Q: The target is a helix-turn-helix protein from Moorella: MRVELFKARKAKGLTQEKVALAVGIDRTVYTRIERGVRIPTVDVAIKIASLLGKQVEEIFLLENVHETHNFIGTLIPSGTEGK

The starting antibody Fv, its heavy (HC) and light (LC) chains each numbered sequentially, is: VH: EVQLLESGGGLVQPGGSLRLSCAASGISSGSYYVIYWVRQAPGKGLEWIGSILTFNGAYTYYADSAKGRFTISRDNSKNTLYLQMNSLRAEDTAVYYCARKTRGLLFSLNLWGQGTLVTVSS VL: DIQMTQSPSSLSASVGDRVTITCQASESVNSNRFAWYQQKPGKAPKLLIYRTSTLQSGVPSRFSGSGSGTDFTLTISSLQPEDFATYYCQQASSSEPYGYTFGGGTKVEIK

Computed backbone of the complex, before any changes:
Amino acid sequence: MRVELFKARKAKGLTQEKVALAVGIDRTVYTRIERGVRIPTVDVAIKIASLLGKQVEEIFLLENVHETHNFIGTLIPSGTEGK
Amino acid sequence: EVQLLESGGGLVQPGGSLRLSCAASGISSGSYYVIYWVRQAPGKGLEWIGSILTFNGAYTYYADSAKGRFTISRDNSKNTLYLQMNSLRAEDTAVYYCARKTRGLLFSLNLWGQGTLVTVSS
Amino acid sequence: DIQMTQSPSSLSASVGDRVTITCQASESVNSNRFAWYQQKPGKAPKLLIYRTSTLQSGVPSRFSGSGSGTDFTLTISSLQPEDFATYYCQQASSSEPYGYTFGGGTKVEIK
């Protein structure tokens, strides 16, 4: 589960369905992203983070933010999602 | 090596418009990065005015002082960011900087341009 | 909106003095979202310290930062002639994901 994503959504009082609608994806796709079984595209990650008032790196960084990691390398580039 | 260079500053009348440019050399056109616009009125402190995420469709964010008057955009074929300023007022007189953070550095701006001066007066 | 109040607004000190600059936020700030900048006349700001206490590369070890919650401190342990500048604190806005709030600045003058 992407704990920081869950916390940010709950803090805004949003349902998974409302987030999915706002960023233009199916609710089941959002649920899989939040559960951590689906990697979002960079574009979808940016839209989710913006809706939740967070930087992309705050929500979708998988490891300690104090370490230098290629965060963007953990996301699918836009246009490769294909669905 | 990434470098930022602002241009387009100058003298403009109240109510006028001006477009500033921020040239971001050393960055691939497809790369994700965030550019921040920060201004400083003469003898005053720093004020964040807006930001742009440059990946894909460009997402923009504005301070209240800029909303409705300023627009940040990007030339997708070039690594150039724009700050379009409309309905300018004397209080918009400032040096305008573009700045960014290095990948992995959160919430801090470690690369700044030299700044460009905008003077709004009759 | 979080307001950042720096103290003092200006100070004069001698080379070798210990200088302390404070920044007080109107609400609690995440220490990972807090930074200090140095600005010399006619120049762009330069990042000194990020995440409250981590020195940026190339910053002399005489600079240090500390604090949490609403109270943050920048210390120069032994002031040097090149340290005369204006210093700004900064936090990342919680209401704007890519926004910042800066303090009003502290001008350090060397006698």

A: Every structure and effect on binding here is a computed prediction, not a measurement.

Q: Take HC N56H, R103S and F107R with LC R51Q. HC Phe107 packs against target Gln55 and Glu58, HC Asn56 and Arg103 graze the target, and LC Arg51 makes no stable contact. Is this variant a poorer binder than its parent?

A: Yes, it is predicted to be poorer, with no reliable pose. Losing the aromatic packing may contribute.

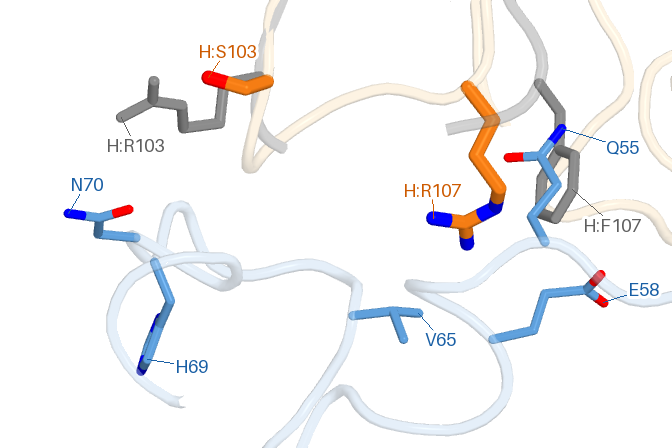
HC R103S and F107R on the parent's pose near target Gln55, Glu58, His69 and Asn70, with old side chains gray, new ones orange and the target blue. Only one of the repeated predictions is pictured each time, with dashes for its possible hydrogen bonds; the text counts only contacts that most of the models share.

Q: HC Tyr59 hydrogen-bonds to target Asp43 and packs on Ile46, while LC Asn32 lacks steady contacts. Do HC Y59I and LC N32S strengthen or weaken the complex?

A: They strengthen it in the prediction, making this the parent. The pose shifts, HC Ile59 only brushes target Ile46 and Ser50, and HC Phe55 leaves Val42. These losses don't explain the gain.

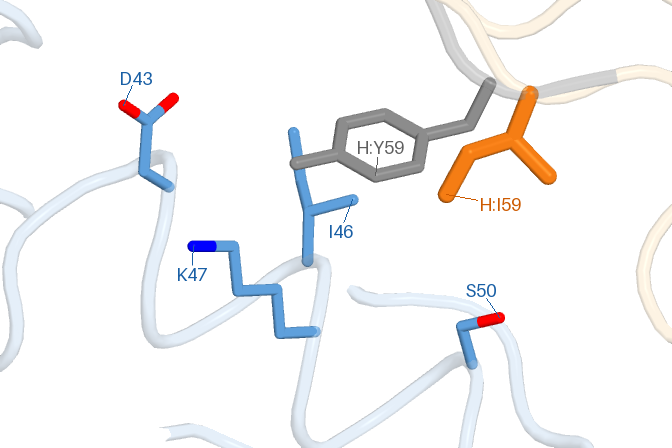
HC Y59I beside target Asp43, Ile46, Lys47 and Ser50.

Q: HC Tyr32 now packs on target Val42, Ile46, Val56 and Phe71 and hydrogen-bonds to Glu57. Is HC Y32F, with I59D at that lightly touching position, likely to be harmful?

A: Yes, likely harmful. Phenylalanine keeps the packing but lacks the hydroxyl that bonds to target Glu57. HC Asp59 also puts a charge by hydrophobic target Ile46, so either could be responsible.

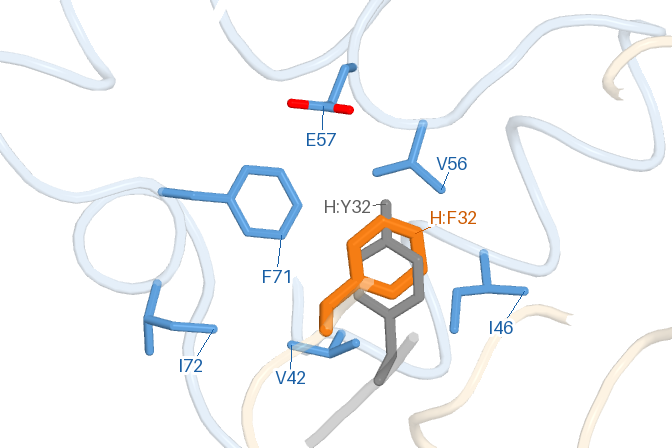
HC Y32F among target Val42, Ile46, Val56 and Glu57.

Q: HC Phe55 rests on target Asp43 and Ile46. LC Arg33 salt-bridges target Glu58, though it lies near positive Lys54. What is your best estimate for HC F55V with LC R33D?

A: Binding weakens greatly, by this estimate, and no convincing pose emerges. Valine may be too short, and aspartate would likely repel target Glu58.

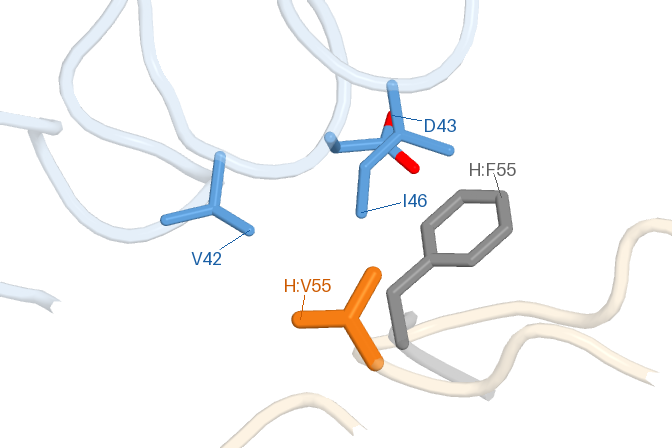
HC F55V near target Val42, Asp43 and Ile46.

Q: Suppose HC F55Y, T102S and L106I were introduced with LC N30D. Besides HC Phe55, only HC Leu106 has a steady contact, on target Glu57. What would happen?

A: Binding would likely improve, and this becomes the parent. HC Tyr55 keeps the ring's contacts, HC Ile106 adds target Glu58, and in a shifted pose HC Lys101 hydrogen-bonds to Gln55. Those gains may outweigh lost contacts from HC Arg103 and LC Pro97.

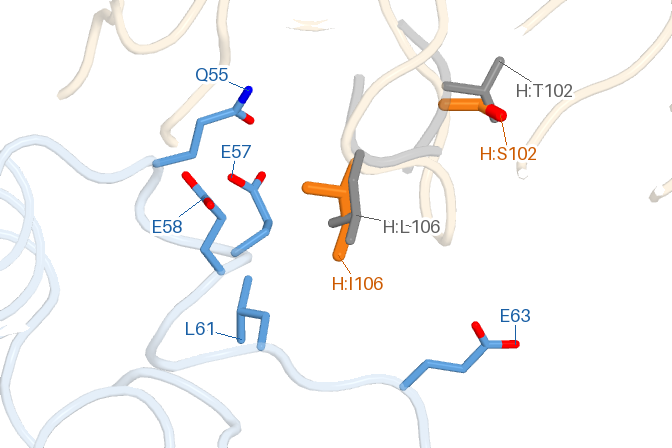
HC L106I and T102S near target Gln55, Glu57 and Glu58.

Q: Next are HC Y32F, I59V and I106M with LC P97I. The HC residues touch the target as described, and LC Pro97 packs on target Gly53 and Lys54. Does this variant retain less affinity?

A: Yes, far less is predicted. In a different pose, HC Phe32 sits by target Pro40, Ala45 and Phe60, with no Glu57 bond, and LC Ile97 loses contact. The hydroxyl and proline may help fix the orientation.

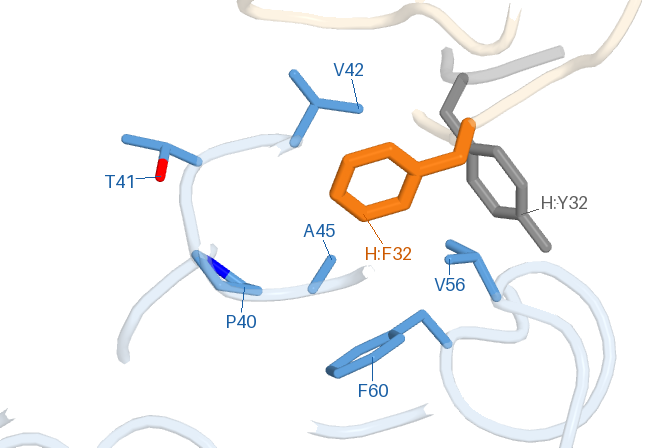
HC Y32F near target Pro40, Val42, Ala45 and Phe60, with the parent laid onto the new pose.

Q: HC Lys101 salt-bridges target Glu57. Is a variant with HC Y32D, K101P and F107L plus LC R33Q, all at contact positions, a poorer binder?

A: Yes, much poorer by prediction, with no dependable pose. It removes two rings and both salt bridges, probably leaving little to hold the target's glutamates.

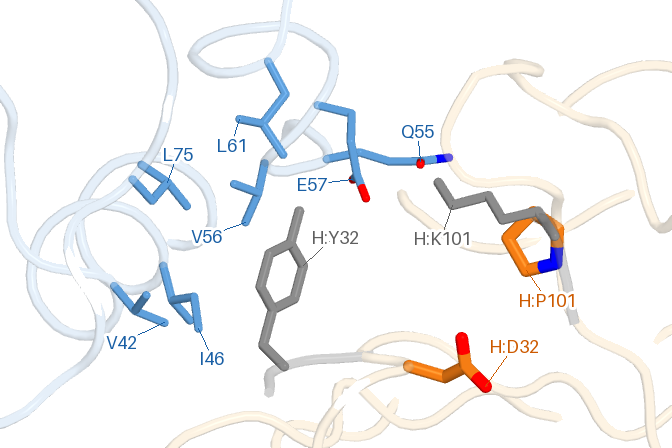
HC Y32D and K101P on the parent's pose near target Val42, Gln55 and Glu57.

Q: HC Leu53, like Tyr32 and Tyr55, packs on target Ile46. Do HC Y32R, L53E, Y55E and F107A strengthen or weaken the complex?

A: They are predicted to weaken it sharply, and its placement is uncertain. Charges probably suit this hydrophobic patch badly, and alanine cannot cover target Gln55 and Glu58 as phenylalanine does.

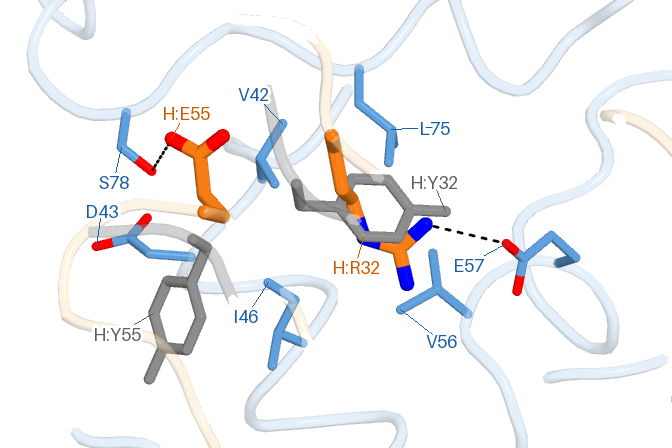
HC Y32R and Y55E near target Val42, Asp43 and Ile46.

Q: LC Tyr98 packs on target Gln55 and hydrogen-bonds to the Val56 backbone. Is LC Y98I likely harmful alongside LC R33L, HC Y32Q and HC L53V?

A: Yes, likely very harmful, with no trustworthy pose. Isoleucine and leucine cannot supply the lost hydrogen bond and salt bridge, and both HC side chains shrink.

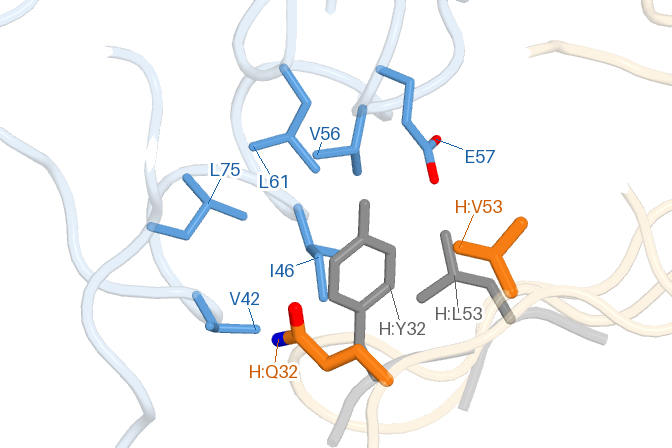
HC Y32Q and L53V on the parent's pose near target Val42, Ile46 and Glu57.

Q: What is your estimate for HC L53I, at the contact with target Ile46, plus LC V29I, which changes a residue without steady contacts?

A: Binding weakens, by this estimate. The pose changes, and HC Ile53 meets target Val42 and Val56 instead. Side-chain branching may matter here, though the LC mutation could contribute.

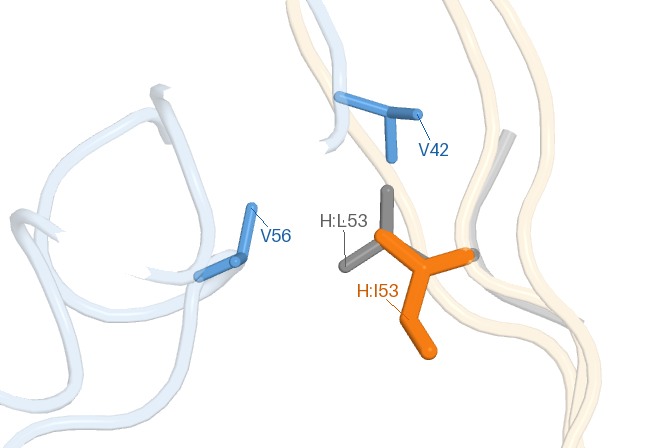
HC L53I by target Val42 and Val56, with the parent laid onto the new pose.

Q: Suppose HC Y55F, S102T and I106L restored the original residues, while HC G30R changed a glycine with no stable contact. What happens?

A: Binding would probably weaken greatly. In another pose, HC Phe55 trades target Asp43 and Ile46 for Ile39. Earlier parents carry all three restored residues, so HC G30R is a suspect, perhaps by reshaping its loop.

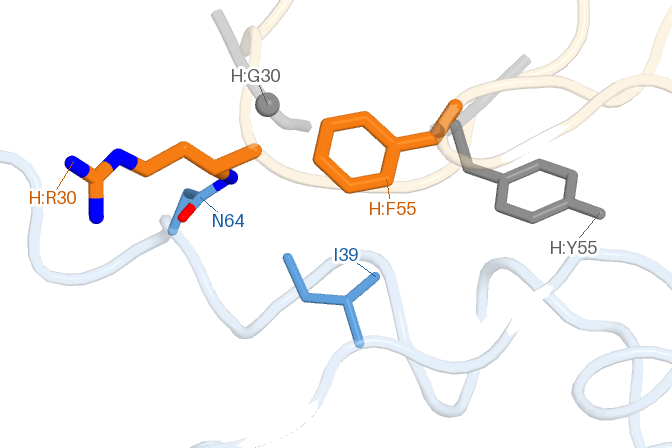
HC Y55F and G30R with target Ile39 and Asn64, the parent laid onto the new pose.

Q: Consider HC Y55H and G104H with LC R51Y and P97L. Only HC Tyr55 and LC Pro97 make steady contacts, at target Asp43/Ile46 and Gly53/Lys54. Is less affinity retained?

A: Yes, far less is expected, and no clear pose forms. Histidine may cover target Ile46 poorly, and replacing glycine and proline could distort the loops.

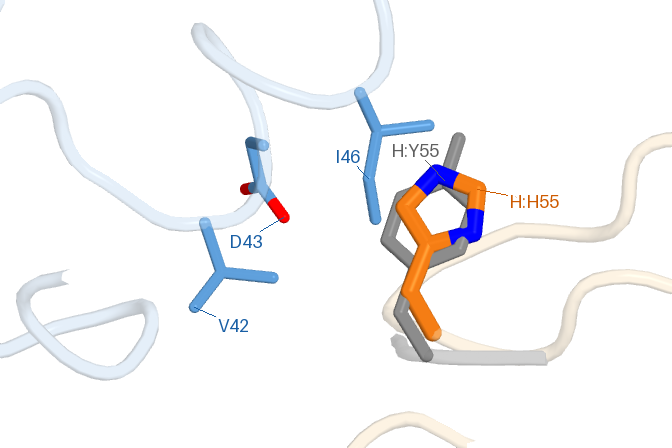
HC Y55H on the parent's pose near target Val42, Asp43 and Ile46.

Q: HC K101S replaces the lysine bonded to target Gln55 and Glu57, and LC A92S a noncontacting alanine. Is this a poorer binder?

A: Yes, it is modelled as far poorer, without a settled pose. Serine has neither lysine's reach nor its charge, the likely cause.

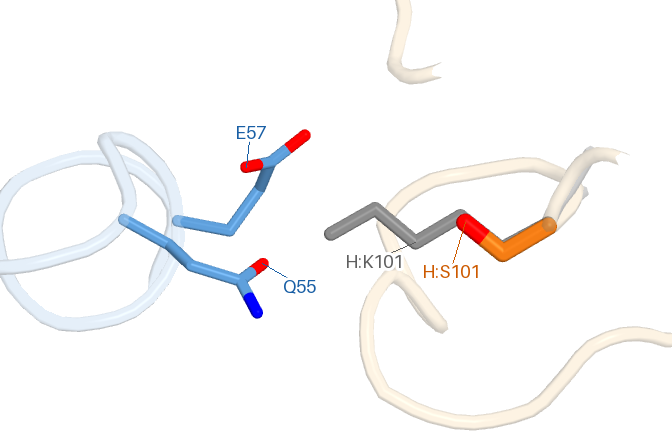
HC K101S on the parent's pose near target Gln55 and Glu57.

Q: HC Asn56 grazes target Ser78, and LC Ser94 grazes Gly53. Do HC Y55L and N56Y with LC R33S and S94R strengthen or weaken the complex?

A: They weaken it severely in the prediction, leaving the pose unresolved. Losing the ring over target Ile46 and the Glu58 salt bridge could explain it.

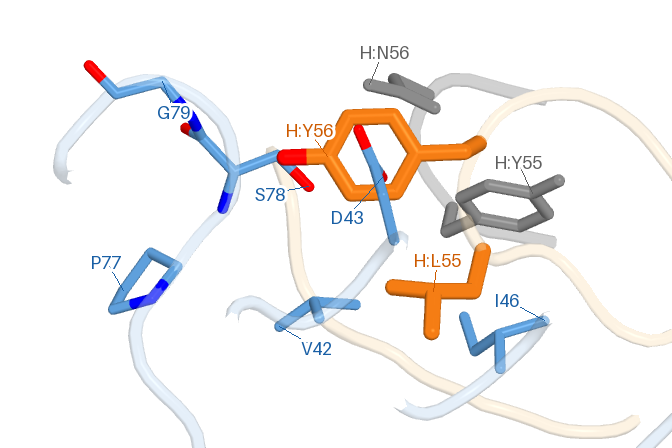
HC Y55L and N56Y on the parent's pose near target Asp43, Ile46 and Ser78.

Q: Are HC Y32L, Y55S and K101G with LC R33K, changing contacts to target Ile46, Glu57 and Glu58, likely to be harmful?

A: Yes, likely very harmful, with no credible pose. LC Lys33 keeps the charge, but two rings and both bonds to target Glu57 are stripped away.

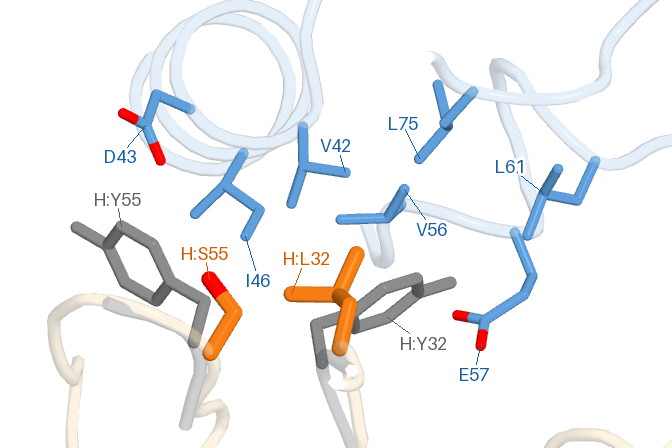
HC Y32L and Y55S on the parent's pose near target Val42, Ile46 and Glu57.

Q: What do you estimate for HC T54V with LC T54N, A92S and E96T, where no old residue steadily touches the target?

A: Binding strengthens, by this estimate, giving a new parent. LC Ser92 brushes target Gln55, and the pose shifts so that LC Tyr98 packs against and hydrogen-bonds to Glu57, a plausible indirect benefit. Since LC A92S is tolerated here, HC K101S probably caused that earlier pair's loss.

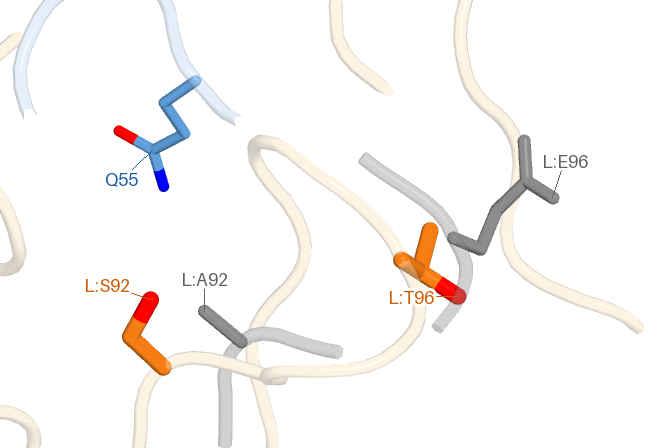
LC A92S and E96T with target Gln55.

Q: HC Asn56 now hydrogen-bonds to target Asp43, HC Gly30 skims Pro77 and Ser78, and HC Lys101 holds Gln55 and Glu57. Suppose HC G30R, N56G and K101I came with the noncontacting LC V29I?

A: Binding would probably weaken greatly. The pose shifts and none of the new residues makes steady contact. Losing those polar bonds is the likeliest reason.

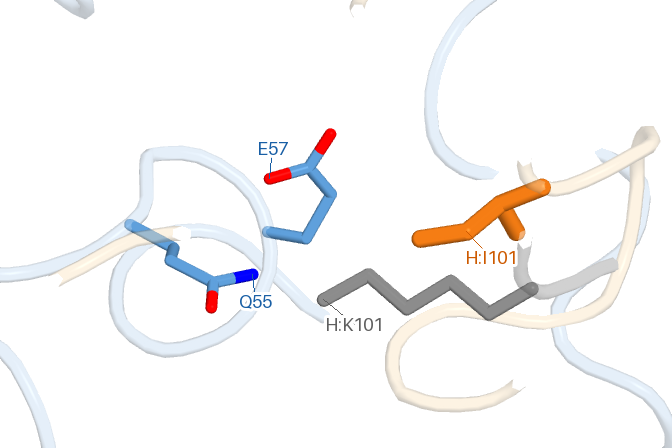
HC K101I near target Gln55 and Glu57.

Q: Which design comes out best?

A: The one carrying HC T54V, F55Y, Y59I, T102S and L106I with LC N30D, N32S, T54N, A92S and E96T. Its predicted binding is far better than the start's, with a moderately confident interface: VH: EVQLLESGGGLVQPGGSLRLSCAASGISSGSYYVIYWVRQAPGKGLEWIGSILVYNGAITYYADSAKGRFTISRDNSKNTLYLQMNSLRAEDTAVYYCARKSRGLIFSLNLWGQGTLVTVSS VL: DIQMTQSPSSLSASVGDRVTITCQASESVDSSRFAWYQQKPGKAPKLLIYRTSNLQSGVPSRFSGSGSGTDFTLTISSLQPEDFATYYCQQSSSSTPYGYTFGGGTKVEIK

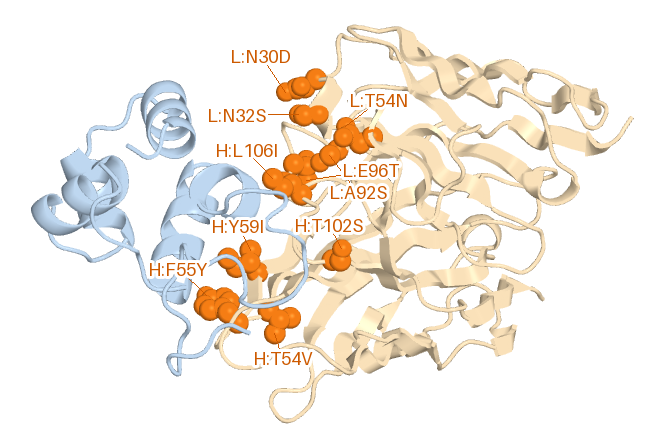
The final complex, target pale blue and binder pale orange, with mutated side chains as orange spheres.

Q: What does this target want from a binder?

A: The predictions favor covering hydrophobic target Val42, Ile46 and Val56 with HC Tyr32, Leu53 and an aromatic at HC 55, while HC Asn56 bonds to Asp43.

They also favor positive charges and hydrogen-bond donors along target Gln55 to Glu58. HC Lys101, HC Tyr32 and LC Tyr98 converge on Glu57, and LC Arg33 and Arg51 pair with Glu58 and Glu63. HC Ile106, HC Phe107 and LC Pro97 pack around this stretch.

They disfavor charges on the hydrophobic patch, smaller replacements for the rings, and losing the HC Tyr32 hydroxyl or either the HC Lys101 or LC Arg33 charge. No mutation is tried alone, so each position's role remains an inference.